The target is a DUF4314 domain-containing protein from Bacillota, possibly a single domain of it.

Target sequence: MNLNIERIKEKYPVGTRIKLKYMDDDYAVPSGTCGAVDFVDDEGQIHMLWDNGRTLALIDGLDDFEIIDIEKGIKI

Starting nanobody, numbered sequentially along the chain: QWQLVESGGGLVQAGGSLRLSCTASGFTSDIRIMAWYRQTAGNEREWVAFIIDDGLTLYAKSVKGRFTISRDNAKNTVYLQMNSLKPEDTAVYYCATKEPRPGTRYAIQYWGQGTPVTVSS

Every structure and binding outcome here is computed, and none has been measured.

Q: Could the binder substitution L56E boost predicted affinity for the target?

A: No, predicted binding falls sharply. In the starting design, the first incumbent, this CDR2 leucine rests against target G15. With glutamate there, the candidate has no reliable pose, perhaps because a charge is poorly tolerated where a nonpolar side chain lay.

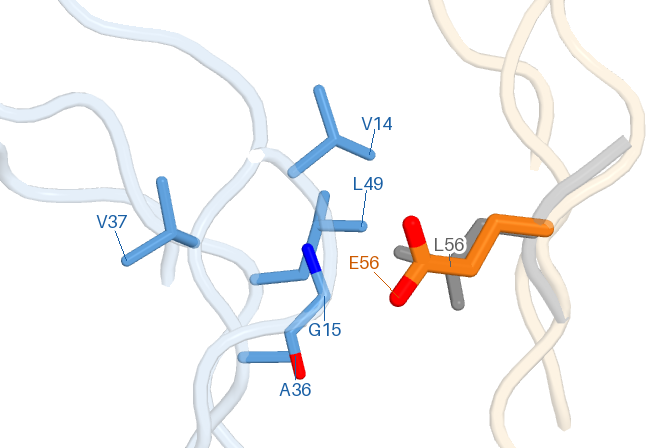
L56E is laid onto the incumbent's pose near target V14, G15 and A36, with the old side chain gray, the new one orange and target residues blue. Throughout, dashed lines are the polar contacts of just the one model drawn; the text follows the consensus of the predictions, so the two can differ.

Q: Is L58R/Y106V a neutral change as far as modelled binding goes?

A: No, it is predicted to be detrimental. CDR2 position 58 trades target A36 and L49 for G15, and the pose shifts. In CDR3, valine loses the tyrosine's hydrogen bond to target D25 and its packing against Y27, and only grazes target L56. Either substitution could be responsible.

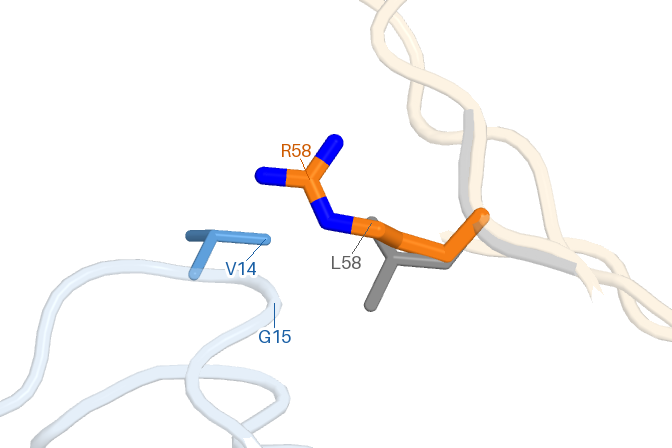
L58R is shown near target V14 and G15, with the old binder laid onto the new pose.

Q: Can you tell me whether I33D/F50L improves or worsens predicted binding?

A: It worsens the prediction greatly. Binder I33, in CDR1, lies against target L49, whereas aspartate puts a negative charge near target D38. Leucine at CDR2 position 50 keeps target L49 but loses G53 and T55 as the binder moves. Repulsion and reduced packing are both plausible causes.

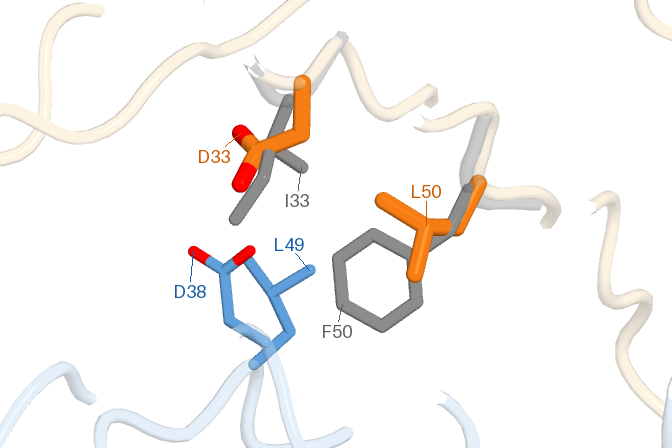
I33D/F50L is shown near target D38 and L49, with the old binder laid onto the new pose.

Q: Could P102I/R105I strengthen predicted binding?

A: No, binding is expected to be much weaker, and no dependable pose emerges. In the incumbent's CDR3, P102 touches target D41, while R105 forms salt bridges with target D25 and D63, hydrogen bonds with A57, and packs against M23, L56 and I59. Isoleucine cannot pair with those acids, though the proline's loss may also matter.

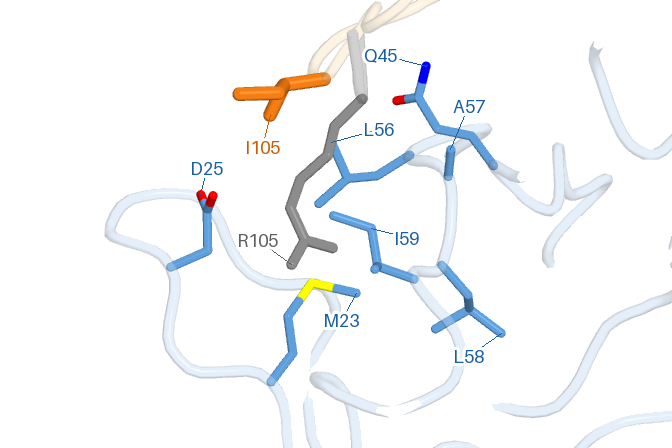
R105I is shown with target residues including M23, D25, A57 and I59.

Q: Is P100T neutral for predicted binding?

A: Yes, it is computed to be about level, so the incumbent stays. The CDR3 proline touches target F39 and H47, while threonine keeps only H47. Binder R105 also exchanges a hydrogen bond to target A57 for packing.

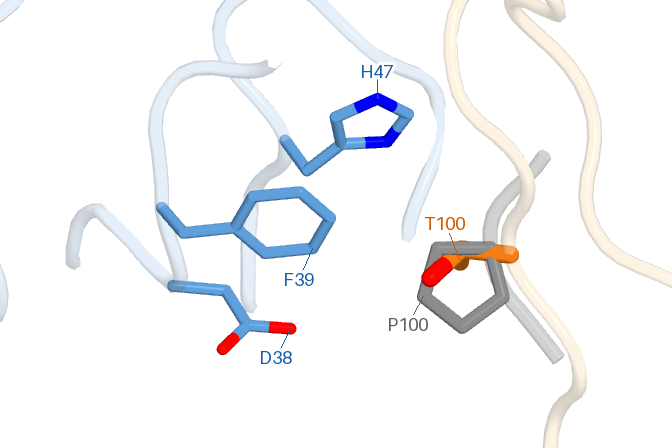
P100T is shown beside target D38, F39 and H47.

Q: Does R105T improve or worsen modelled binding?

A: It worsens modelled binding severely, leaving no trustworthy pose. This time the CDR3 arginine is replaced alone, which isolates its importance. A short, uncharged threonine presumably cannot reach across the target's nonpolar residues or complement D25 and D63.

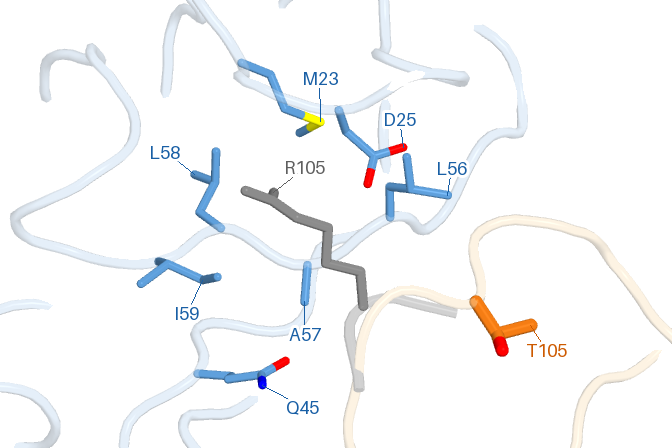
R105T is laid onto the incumbent's pose near target M23, D25, A57 and I59.

Q: Could R101K raise the binder's predicted affinity?

A: No, predicted affinity drops steeply, although the charge is preserved. This CDR3 arginine only brushes target D41 and H47, and lysine brushes H47. Elsewhere, binder R32 loses packing on target D38, and binder P100 on target H47. These small changes do not readily explain so large a drop.

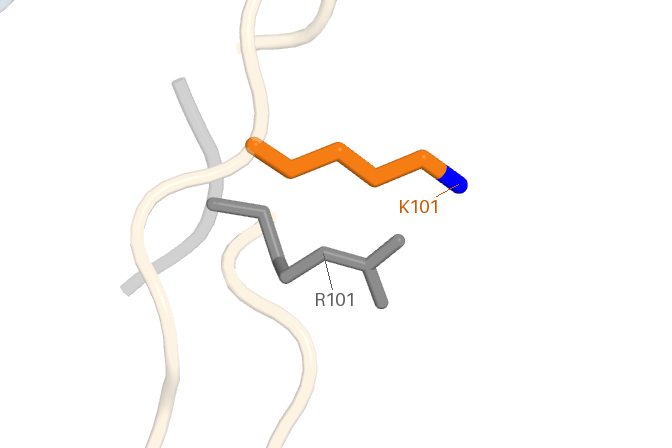
R101K is shown with no target residue near enough to draw.

Q: Is T57A/Q109M a neutral change for computed binding?

A: No, it is predicted to be beneficial, and this candidate becomes the incumbent. Neither original residue holds a steady contact. Now A57 in CDR2 makes a backbone-to-backbone hydrogen bond with target I74, and M109 in CDR3 lies across target L49, G53 and T55, a patch that seems to suit a flexible, nonpolar side chain. The pose shifts, with framework Y37 moving its hydrogen bond from the backbone of target G53 to that of W50. Neither substitution can be credited alone.

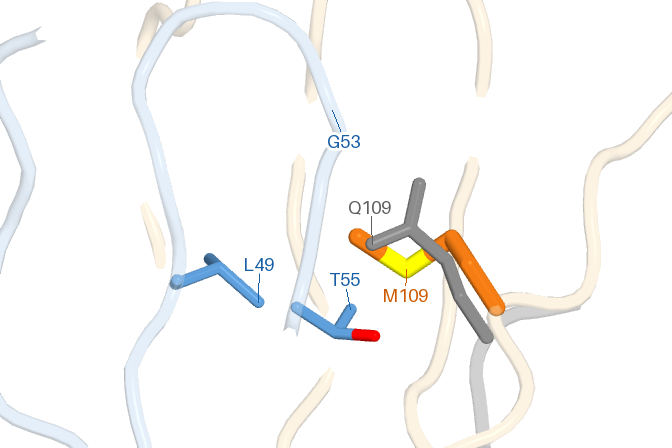
Q109M is shown near target L49, G53 and T55, with the old binder laid onto the new pose.

Q: Can you tell me whether Y106E improves or worsens the new incumbent's predicted binding?

A: It worsens the prediction. The CDR3 tyrosine hydrogen bonds to target D25 and packs against D25, Y27 and L56. Glutamate keeps target L56 and gains a salt bridge with R54 and hydrogen bonds with T55. These apparently fail to make up for the lost tyrosine contacts and for CDR2 packing lost at target V14.

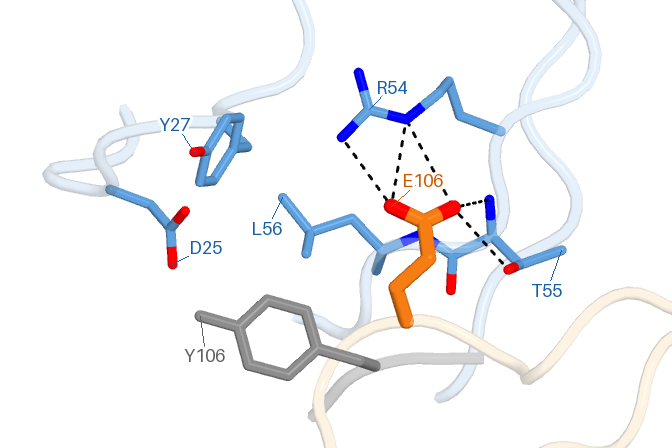
Y106E is shown with target D25, Y27, R54, T55 and L56.

Q: Could F50D/A57L boost modelled binding?

A: No, it is expected to reduce binding. Binder F50 covers the nonpolar target residues V14, A36 and L49, whereas aspartate merely skims G53. Leucine at binder position 57 loses the backbone bond to target I74, and the pose changes. A charge probably suits that nonpolar patch poorly, but the two effects cannot be separated.

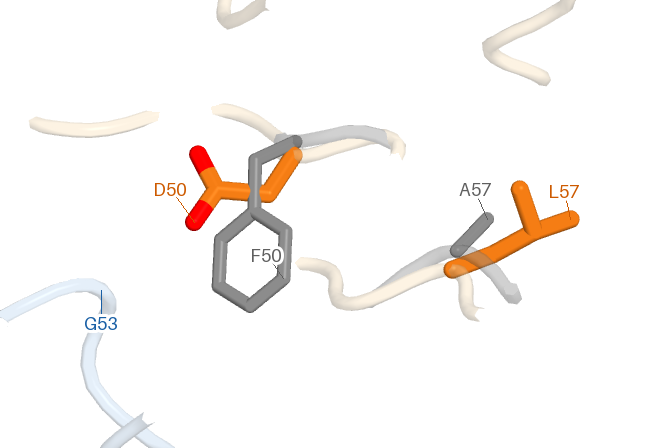
F50D/A57L is shown near target G53, with the old binder laid onto the new pose.

Q: Is K98T neutral as far as predicted binding goes?

A: No, it is computed to be highly detrimental. K98 in CDR3 forms a salt bridge with target D38 and lies along L49 and T55. Threonine makes no lasting contact, and the binder shifts, returning its Y37 hydrogen bond to target G53. Lysine's reach and charge may both help hold the pose.

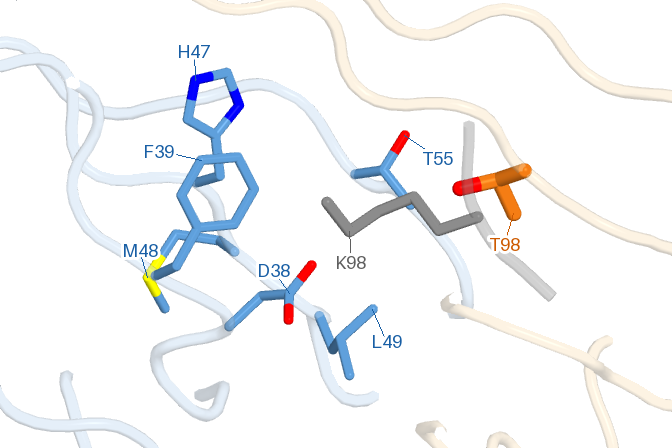
K98T is shown with target residues including D38, L49 and T55.

Q: Does T104Y improve or worsen computed binding?

A: It worsens computed binding. Either residue at this CDR3 position bonds to target Q45 through its backbone, so the local contact offers no explanation. The pose does move, and binder Y37 loses its contacts with target W50 and D51, suggesting an indirect cost of the bulkier ring.

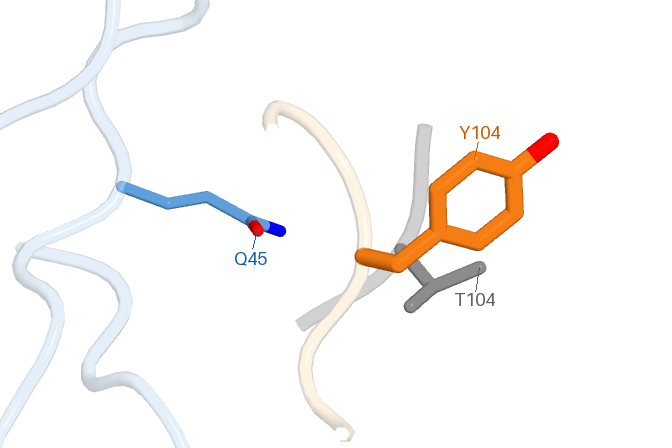
T104Y is shown beside target Q45.

Q: Could K98F/Y106S increase predicted affinity?

A: No, predicted affinity is far lower. Phenylalanine at binder position 98 keeps target T55 but gives up L49 and the D38 salt bridge. Serine at 106 loses target D25 and Y27 and scarcely reaches L56. Both CDR3 positions have already proved sensitive alone, so both may contribute.

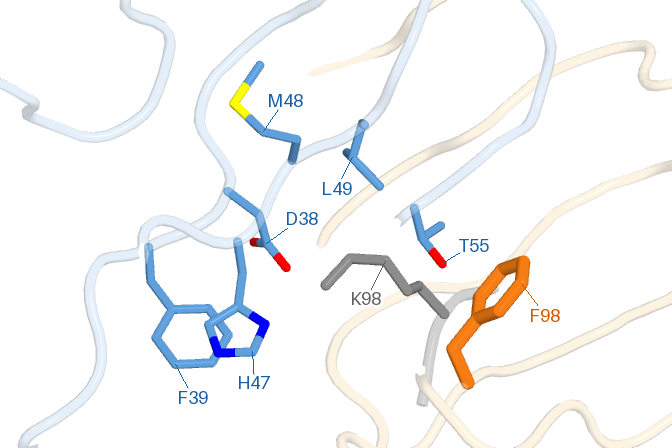
K98F is shown with target residues including D38, L49 and T55.

Q: Is Y106K a neutral change for modelled binding?

A: No, it is predicted to be detrimental. Although lysine might seem a good partner for target D25, it forms no salt bridge and makes only glancing contact with target L56. The site appears to prefer tyrosine's ring and hydroxyl to either charge.

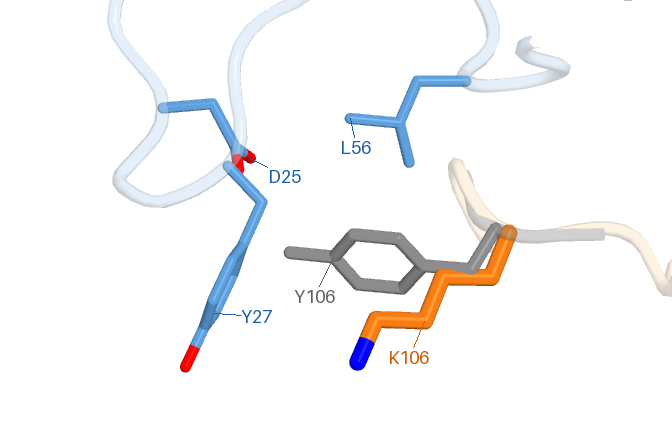
Y106K is shown with target D25, Y27 and L56.

Q: Can you tell me whether R32N/L56V improves or worsens predicted binding?

A: It worsens the prediction by a wide margin. R32 in CDR1 binds both the acid group and backbone of target D38 and leans on F39, while asparagine hardly reaches D38. Valine at binder position 56 loses the leucine's contacts with target V14 and G73, and the neighbouring backbone bond to target I74 disappears. Both replacements may be too short.

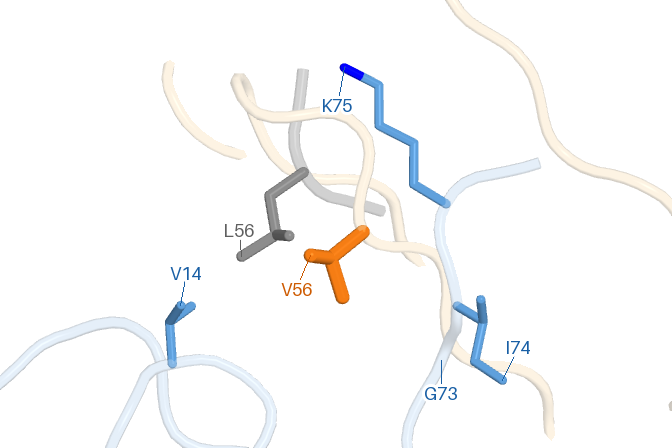
L56V is shown with target V14, G73, I74 and K75.

Q: Could F50L/Y106F strengthen computed binding?

A: No, computed binding is much weaker. Leucine at binder position 50 loses target V14 and L49 and only grazes A36. Phenylalanine at 106 keeps target L56 but loses Y27 and has no hydroxyl for D25. The backbone bond to target I74 also goes. Both substitutions look conservative, yet each removes contacts, and their shares of the damage are unknown.

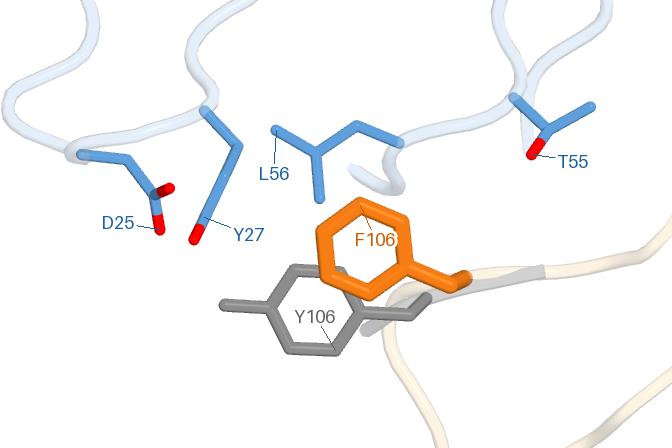
Y106F is shown with target D25, Y27, T55 and L56.

Q: Is L58V/P100T neutral for predicted binding?

A: No, it is predicted to be beneficial, and both substitutions join the incumbent. Valine in CDR2 touches target G15, as leucine does. Threonine keeps target F39 and adds H47, while nearby binder G103 gains backbone hydrogen bonds to target D41 and Q45. CDR3 may sit better, but P100T alone is neutral in the starting design, so it cannot take sole credit.

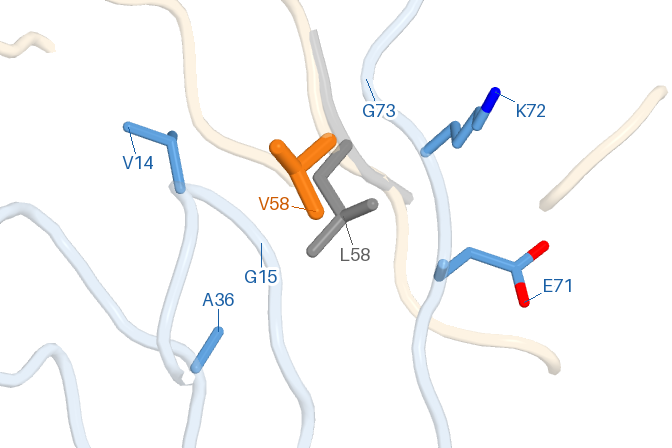
L58V is shown with target residues including V14, G15 and G73.

Q: Does V58F improve or worsen modelled binding?

A: It improves modelled binding and is carried forward. Valine reaches only target G15, whereas phenylalanine spans V14, G15 and G73. Binder F50 regains target A36, though binder L56 loses target V14. A broad ring plausibly fits the exposed backbone around these glycines.

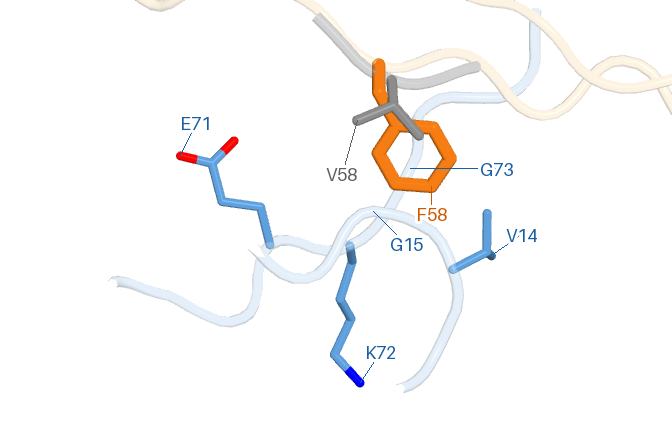
V58F is shown with target residues including V14, G15 and G73.

The best design overall carries T57A/L58F/P100T/Q109M and is predicted to bind far better than the start, in a confidently modelled interface.

Final sequence: QWQLVESGGGLVQAGGSLRLSCTASGFTSDIRIMAWYRQTAGNEREWVAFIIDDGLAFYAKSVKGRFTISRDNAKNTVYLQMNSLKPEDTAVYYCATKETRPGTRYAIMYWGQGTPVTVSS

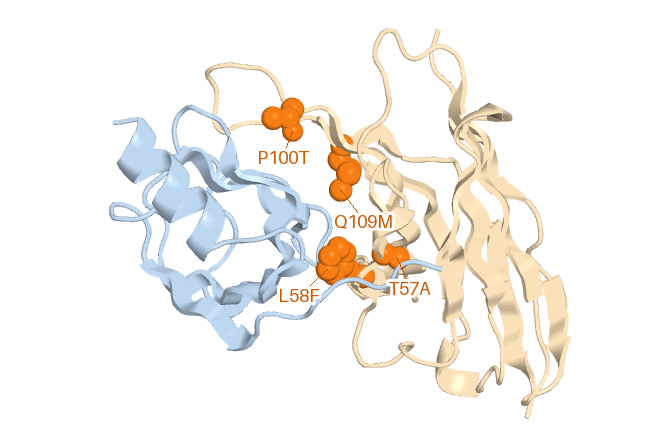
The whole final complex is shown with the target pale blue, the binder pale orange and side chains that differ from the start as orange spheres.

For this target, the predictions favor long, positive side chains facing its acids: binder R32 and K98 at target D38, and binder R105 at target D63 and the A57 backbone. They favor tyrosine at binder position 106, where it bonds to target D25 and packs against Y27.

Elsewhere they favor aromatic or nonpolar coverage, with binder F50 over target V14, A36 and L49, binder F58 over target V14, G15 and G73, and binder M109 over target L49, G53 and T55. Alanine at binder position 57, whose backbone pairs with target I74, and threonine at 100 belong to the preferred design, though each enters as half of a pair.

The predictions argue against acids at binder positions 33, 50, 56 and 106, against shortening the side chains that reach the target's acids, and against tyrosine at 104, with some of that evidence coming from paired substitutions. They also favor keeping binder R101, however light its contacts appear.